# Fitting an antibody Fv to a DUF3791 domain, one mutant at a time

The target is a DUF3791 domain-containing protein from Bacteroidales, and the binder is an antibody Fv with a heavy and a light chain. Structures and outcomes alike are computed: each effect comes from comparing a prediction model's interface scores, and nothing here is measured.

Target: MIEQNQQNDPVKSPEIQEMIISNRIGQISAELAKRLNIAPERALELFYESKTCADLHDKRTGLYMYSNLYVADEFMREKEY

Starting design: VH: QVQLQESGPGLVAPSQSLSITCTVSGFSLTSYAINWVRQPPGKGLEWLGMIGNRGTTIYNSALKSRLSISKDNSKSQVFLKMNSLHTDDTARYYCARLDIIGLDYWGQGTTVTVSS VL: DIVLTQSPASLSASVGETVTITCRASGNINNQLAWYQQKQGKSPQLLVYYASFLLDGVPSRFSGSGSGTQYSLKINSLQPDDFGSYYCQHQYSHPYTFGGGTKLEIK

Co-folded model of the target and the binder:
Amino acid sequence: MIEQNQQNDPVKSPEIQEMIISNRIGQISAELAKRLNIAPERALELFYESKTCADLHDKRTGLYMYSNLYVADEFMREKEY
Amino acid sequence: QVQLQESGPGLVAPSQSLSITCTVSGFSLTSYAINWVRQPPGKGLEWLGMIGNRGTTIYNSALKSRLSISKDNSKSQVFLKMNSLHTDDTARYYCARLDIIGLDYWGQGTTVTVSS
Amino acid sequence: DIVLTQSPASLSASVGETVTITCRASGNINNQLAWYQQKQGKSPQLLVYYASFLLDGVPSRFSGSGSGTQYSLKINSLQPDDFGSYYCQHQYSHPYTFGGGTKLEIK
Repeated sequence: MIEQNQQNDPVKSPEIQEMIISNRIGQISAELAKRLNIAPERALELFYESKTCADLHDKRTGLYMYSNLYVADEFMREKEY
Repeated sequence: QVQLQESGPGLVAPSQSLSITCTVSGFSLTSYAINWVRQPPGKGLEWLGMIGNRGTTIYNSALKSRLSISKDNSKSQVFLKMNSLHTDDTARYYCARLDIIGLDYWGQGTTVTVSS
Repeated sequence: DIVLTQSPASLSASVGETVTITCRASGNINNQLAWYQQKQGKSPQLLVYYASFLLDGVPSRFSGSGSGTQYSLKINSLQPDDFGSYYCQHQYSHPYTFGGGTKLEIK
């Protein structure tokens, strides 16, 4: 009767998590396109090729827990902008 | 089995410092970020800041000059320190685990009253 | 900082009614919005993430929707257990601010 926590980790769908990351990549790339004054398609290409994007996918890095703008800042640092 | 528990001083005088410890179990602090949230009596939730799995801290900009978050991974403890307390800092203080979906586990919170 | 404005601030409704709570963001948060329920004297609990996905175990009478700057939580067929306060929170940018809350009282 007295159950303080939900007791089990929520079931986390890999498909939903992948969708969330994919949508975030789109949003980060749109932010980068604005910052760099380039086409969105070009920004997406640059971001996909980056170590920052690889780290966003790699849960061991923890980067996915930070905001899209934080990740955009990390990309800018990686590329020395 | 995931649990978070806050431990704080209860009553603190104005101008003094607040220290709260969040003790976690059922997961590693090297795998998850911990967020701090407070709630004044009868009021809403206020995000204070977070410490990432690798130790990077982010603070609420309005409180940044007075806040410090740190952790000891080996003790499974996260620490919140707030300096220069005002009576407006009276609140229930929570720690919560952050995952991609949000703050999925919360502690019970600890009440801190700032009064002379 | 992104400000989340919830409405209404408080609401009374009867069991069986449908209610809608709204959360408006001061800038586009791109579905990076969660909803929490807080029962009196208890810690908040996550209900909805990424605007529209229910955490496992949340009754299907809850639904989240919206995009851009406008988001909603709908509770169909209100039950006594649904009484409490509801908060939205975004995770688009730091700080991860909360809305001001909506207190739902059962009449």

Numbering is sequential along each chain, not an antibody scheme.

In the starting model, the heavy chain covers the target's Y64–Y70 stretch and reaches the loop around P10–K12. Heavy M50, T56 and I58 in CDR-H2 pack on target Y66, while heavy R54 hydrogen-bonds to the backbone of target T61. In CDR-H3, heavy L98 packs on target M65, and heavy R97, D99 and D104 form salt bridges with target D9 or K12. The light chain sits on the neighbouring helix: its Y50 and F53 pack around target I16, M19 and I20, and its Y96 hydrogen-bonds to the backbone of target M65 and S67.

Each mutant is built on the working design, meaning the best one so far.

## 1. Heavy A33L/G52L with light Y50V

This mutant enlarges two heavy-chain residues, A33 in CDR-H1 and G52 in CDR-H2, and trims light Y50 in CDR-L2. Predicted affinity is far lower, so the working design stays as it is. Before the change, heavy A33 packs on target M65, heavy G52 only grazes Y66, and light Y50 packs on M19, I20 and N23 while also hydrogen-bonding to N23. Afterwards the model no longer places these residues with any confidence. Valine cannot make tyrosine's hydrogen bond, and two added leucines may crowd the heavy side, but the three mutations come together and the blame can't be divided.

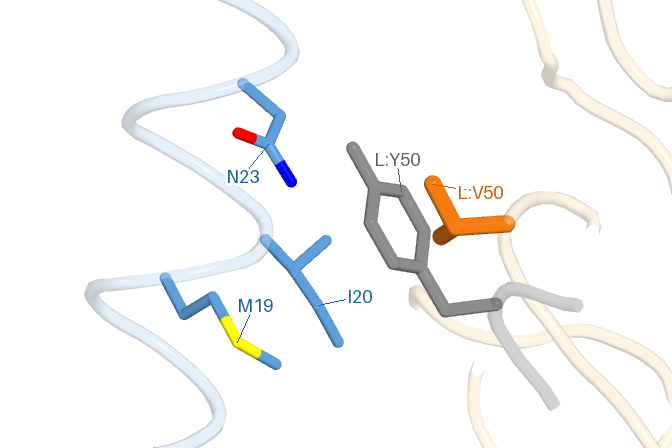
Light Y50V near target M19, I20 and N23, with the old side chain in gray, the new one in orange and the target in blue. Throughout, dashed lines are the polar contacts of just the one model drawn; the discussion ignores those that don't recur across predictions.

## 2. Heavy R54Y

Heavy R54, in CDR-H2, becomes tyrosine. Predicted affinity is about the same, and the working design keeps its arginine. The R54 side chain hydrogen-bonds to the backbone of target T61 and packs on that residue. Y54 still packs on T61 and hydrogen-bonds to the backbone of R60 instead. The likely reason for the tie is that both side chains are long and polar enough to do the same two jobs, so the positive charge seems to matter little here.

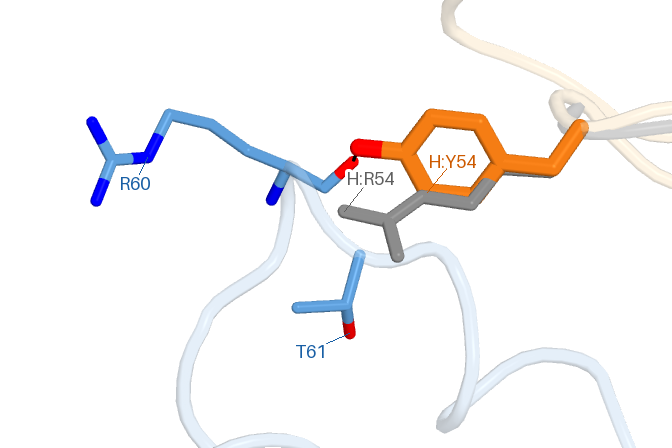
Heavy R54Y beside target R60 and T61.

## 3. Heavy T56N with light Q91F

One mutation falls in CDR-H2 and the other in CDR-L3. Predicted affinity is higher, and the double mutant becomes the working design. Heavy T56 packs on target Y66 and bonds to it through its backbone; N56 keeps the packing, and its side chain gains a hydrogen bond to Y70. Light residue 91 merely brushes S67 both before and after. The longer, more polar asparagine is a plausible source of the gain, though light Q91F is never tested alone. The gain comes despite two losses on the light chain, the N30 hydrogen bond to Q27 and Y50's packing on N23.

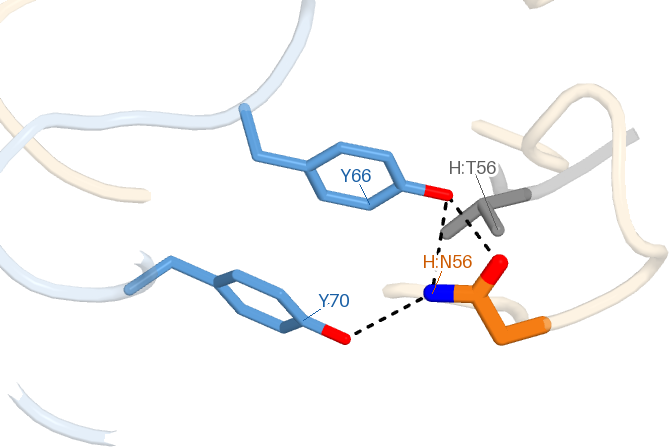
Heavy T56N next to target Y66 and Y70.

## 4. Light D56N/F91Y

Both mutations are on the light chain: D56 at the end of CDR-L2 loses its negative charge, and the recently introduced F91 gains a hydroxyl. Predicted affinity is lower, and neither is kept. Residue 56 shifts from a faint touch on target V11 to an equally faint one on N8, and residue 91 still just grazes S67. The contacts don't explain the drop, and nothing separates the two mutations.

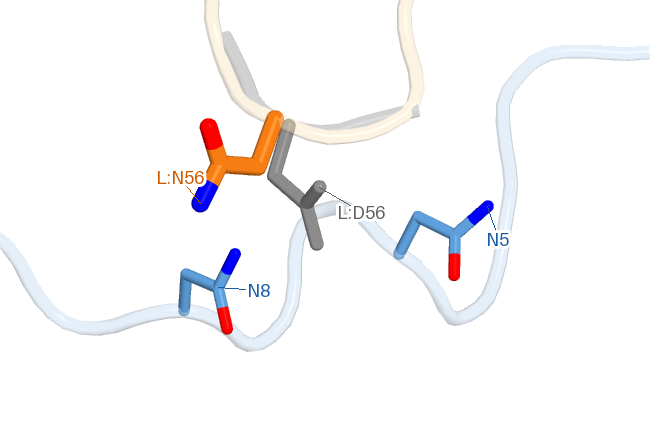
Light D56N near target N5 and N8, with the old binder laid onto the new pose.

## 5. Heavy Y32L

Heavy Y32, in CDR-H1, is replaced by leucine. Predicted affinity is higher, and L32 joins the working design. The tyrosine scarcely meets target M65, whereas the leucine packs against it. Since this mutation stands alone, the gain belongs to it. A probable reason is that a purely hydrophobic side chain suits the greasy methionine better than a tyrosine carrying a polar hydroxyl.

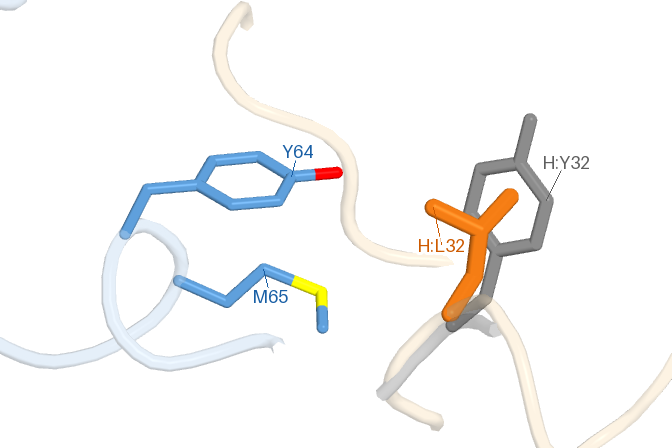
Heavy Y32L near target Y64 and M65, with the old binder laid onto the new pose.

## 6. Heavy N53A

Heavy N53, in CDR-H2, is cut back to alanine. Predicted affinity is lower, so N53 stays. In the working design its side chain hydrogen-bonds to the backbone of target R60 and packs on M65. A53 does neither, and only grazes G62 and Y66. Alanine has no polar group to replace the lost hydrogen bond, which probably accounts for the drop; new packing between heavy Y105 and target Q4 doesn't make up for it.

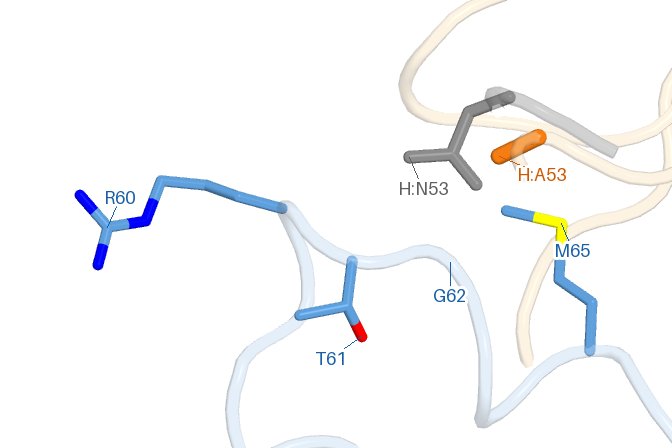
Heavy N53A among target R60, T61, G62 and M65.

## 7. Heavy G52S/N56T

Two CDR-H2 residues facing target Y66 change at once, and N56T restores the starting residue. Predicted affinity is lower, and the working design is unchanged. G52 bonds to Y66 through its backbone; S52 hydrogen-bonds to Y66 and packs on it as well. N56 gives up more: T56 still packs on Y66, but the backbone bond to Y66 and the hydrogen bond to Y70 both vanish. Losing those bonds may outweigh what serine adds, though the pair is only tested together.

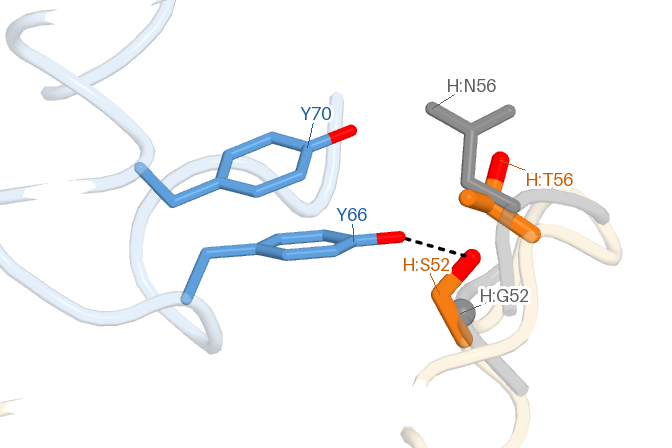
Heavy G52S and N56T facing target Y66 and Y70.

## 8. Heavy N53Y

Heavy position 53 is changed again, this time to a large aromatic residue. Predicted affinity is lower, and N53 remains. Y53 touches more of the target than asparagine does, packing on T61, G62, L63 and Y66, with a backbone bond to Y66. But the side-chain hydrogen bond to the backbone of R60 and the packing on M65 are gone. The neighbours suffer too: heavy R54 leaves T61 and ends up near the like-charged K51, and heavy N56 no longer packs on Y66. The ring's bulk probably displaces them, so a longer contact list isn't necessarily a better interface.

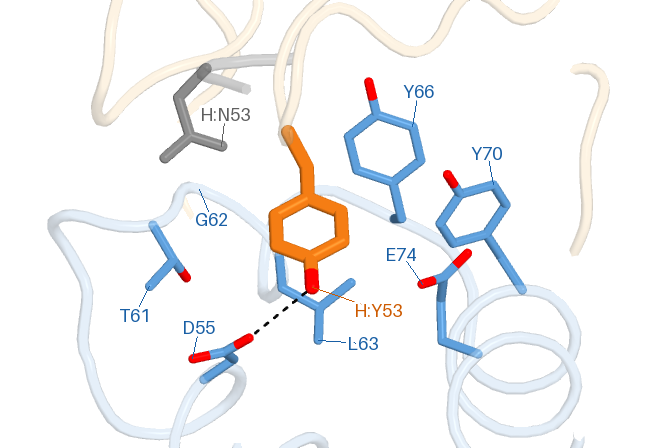
Heavy N53Y with target D55, T61, G62, L63, Y66, Y70 and E74, the old binder laid onto the new pose.

## 9. Heavy N56L

Heavy N56 in CDR-H2 becomes leucine, trading polarity for grease. Predicted affinity is about the same, and asparagine is retained. L56 keeps the backbone bond to target Y66 and the packing on it, and replaces the hydrogen bond to Y70 with packing on that ring. Tyrosine has both a polar hydroxyl and an aromatic face, so it can plausibly accommodate either kind of partner. Heavy D99 also regains a salt bridge with K12, without visible benefit.

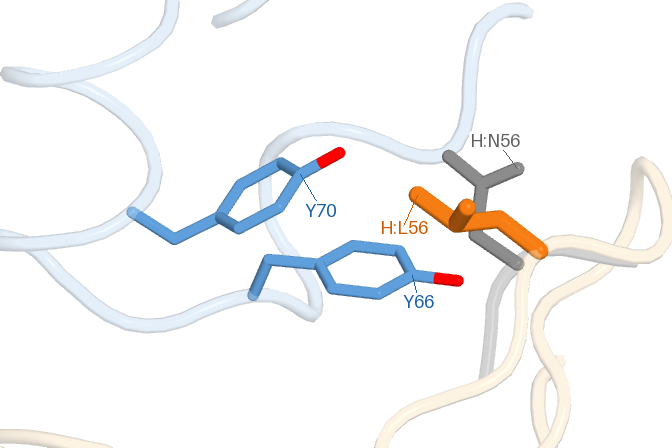
Heavy N56L against target Y66 and Y70.

## 10. Heavy I101F with light Y49F

Here CDR-H3 gains an aromatic ring at position 101, while light Y49, a framework residue, loses its hydroxyl. Predicted affinity is about the same, and neither mutation is carried forward. Heavy I101 has no steady contact with the target, while F101 packs on I20 and R24. Light F49 packs on P10, V11, I16 and I20, where Y49 had little more than grazed the last two. Against that, heavy I100 loses I21, and light Q32 swaps its hydrogen bond to N68 for one to Q27. The gains and losses may simply offset each other.

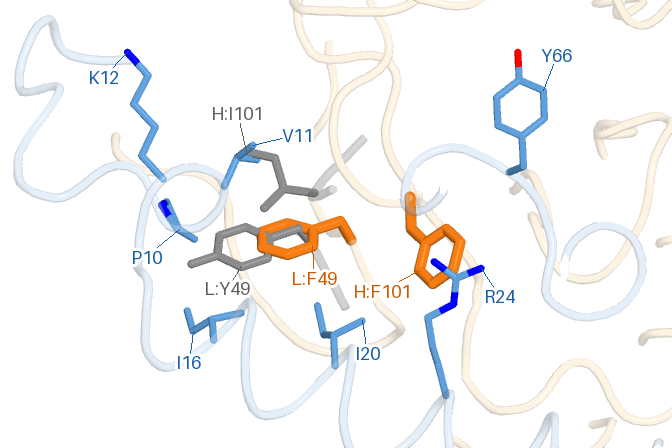
Heavy I101F and light Y49F around target P10, V11, K12, I16, I20, R24 and Y66.

## 11. Heavy L32P

The leucine at heavy position 32 is exchanged for proline. Predicted affinity is lower, and L32 stays. The packing on target M65 fades to a slight touch, while heavy Y105 picks up P10. Proline is smaller and more rigid, so it likely fills the space beside the methionine less well.

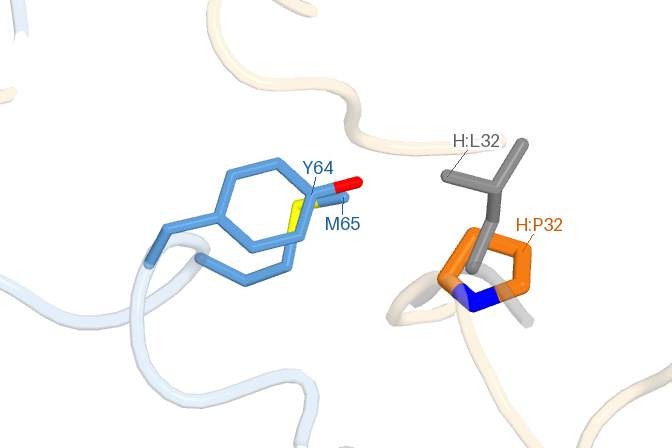
Heavy L32P near target Y64 and M65.

## 12. Heavy I101Q

Heavy I101, in CDR-H3, becomes glutamine, a polar residue. Predicted affinity is higher, and Q101 enters the working design. It packs on target I20, which I101 did not reach, and heavy D99 now packs on Y64. The contacts don't fully explain the gain: F101 also reached I20 without a benefit, though alongside a light-chain mutation, and the same shifts at heavy I100 and light Q32 appear in both mutants.

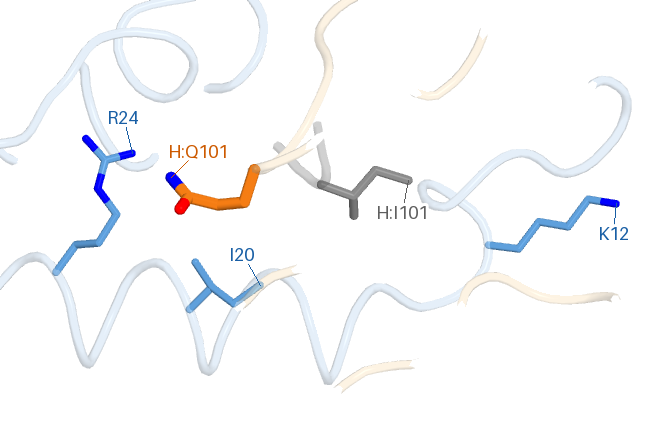
Heavy I101Q near target K12, I20 and R24.

## 13. Heavy D99N

Heavy D99, in CDR-H3, loses its negative charge but keeps almost the same shape. Predicted affinity is lower, so aspartate stays. D99 hydrogen-bonds to target Y64 and packs on it, despite sitting close to the like-charged D9. N99 hydrogen-bonds to D9 instead and lets go of Y64. Relieving the charge clash evidently isn't enough, and the lost hold on Y64 is the likelier cost.

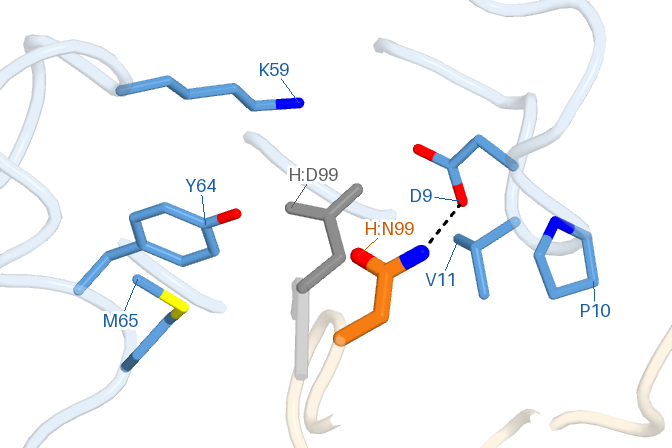
Heavy D99N with target D9, P10, V11, K59, Y64 and M65.

## 14. Heavy L98G/Q101I with light H94E

Two mutations fall in CDR-H3, one of them returning position 101 to isoleucine, and the third puts a negative charge in CDR-L3. Predicted affinity is higher, and all three are carried forward. The pose shifts. Heavy L98's packing on target M65 disappears with its side chain, but heavy M50 and D99 now pack there, and I101 packs on V11 and I20. Heavy L32 moves from M65 to N8. Light E94 keeps the hydrogen bond to S67 but gives up H94's packing on Y66 and Y70. Removing a bulky side chain at 98 may let the loop settle differently, but no single mutation can claim the gain.

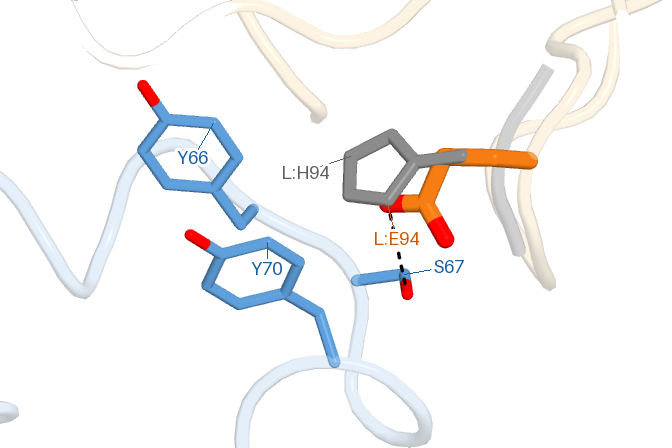
Light H94E near target Y66, S67 and Y70.

## 15. Heavy D104V

Heavy D104, near the end of CDR-H3, is swapped for a hydrophobic valine. Predicted affinity is far lower, and D104 stays. The aspartate barely meets target N8 and P10, while V104 actually packs on P10. Elsewhere, heavy L32 loses N8 and heavy M50 loses M65. Those losses look modest for so large a drop. The missing negative charge may contribute, but the contacts don't settle it.

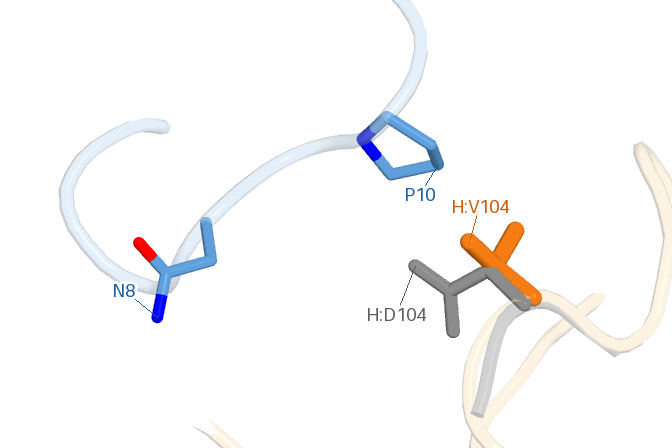
Heavy D104V near target N8 and P10.

## The final design

The best design is the mutant from trial 14. It differs from the start by heavy Y32L, T56N and L98G and light Q91F and H94E; heavy 101 is isoleucine again. Its predicted affinity is far higher than the starting design's.

Final design: VH: QVQLQESGPGLVAPSQSLSITCTVSGFSLTSLAINWVRQPPGKGLEWLGMIGNRGNTIYNSALKSRLSISKDNSKSQVFLKMNSLHTDDTARYYCARGDIIGLDYWGQGTTVTVSS VL: DIVLTQSPASLSASVGETVTITCRASGNINNQLAWYQQKQGKSPQLLVYYASFLLDGVPSRFSGSGSGTQYSLKINSLQPDDFGSYYCQHFYSEPYTFGGGTKLEIK

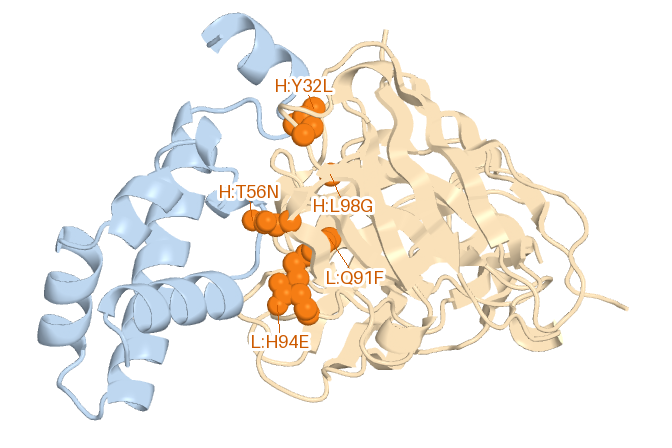
The whole final complex, with the target in pale blue, the binder in pale orange and the side chains that differ from the start as orange spheres.

## What this target wants from a binder

The predictions favor a CDR-H2 that grips target R60–Y70 with medium-sized, polar side chains. Heavy 53 is the clearest case: asparagine beats both alanine, which is too short to bond, and tyrosine, which disturbs its neighbours. Heavy 54 accepts arginine or tyrosine, as both reach the R60–T61 backbone. At heavy 56, asparagine and leucine score alike; threonine does worse in both comparisons, though each time with another mutation present.

In CDR-H1, heavy 32 favors leucine over tyrosine or proline. In CDR-H3, it pays to keep aspartate at 99 and, above all, at 104, even though 104 touches little. Heavy 101 is harder to read: glutamine beats isoleucine in one background, yet isoleucine returns in the best design alongside other mutations.

On the light chain, Y50 and F53 cover target I16–N23, and Y50 is best left alone, although its only replacement came with two heavy-chain mutations. F91 and E94 are supported only as parts of combinations.

What to avoid is bulk at heavy 53, proline at heavy 32 and the loss of either CDR-H3 aspartate. New contacts alone are a poor guide: heavy N53Y and D104V both gain packing and still score worse.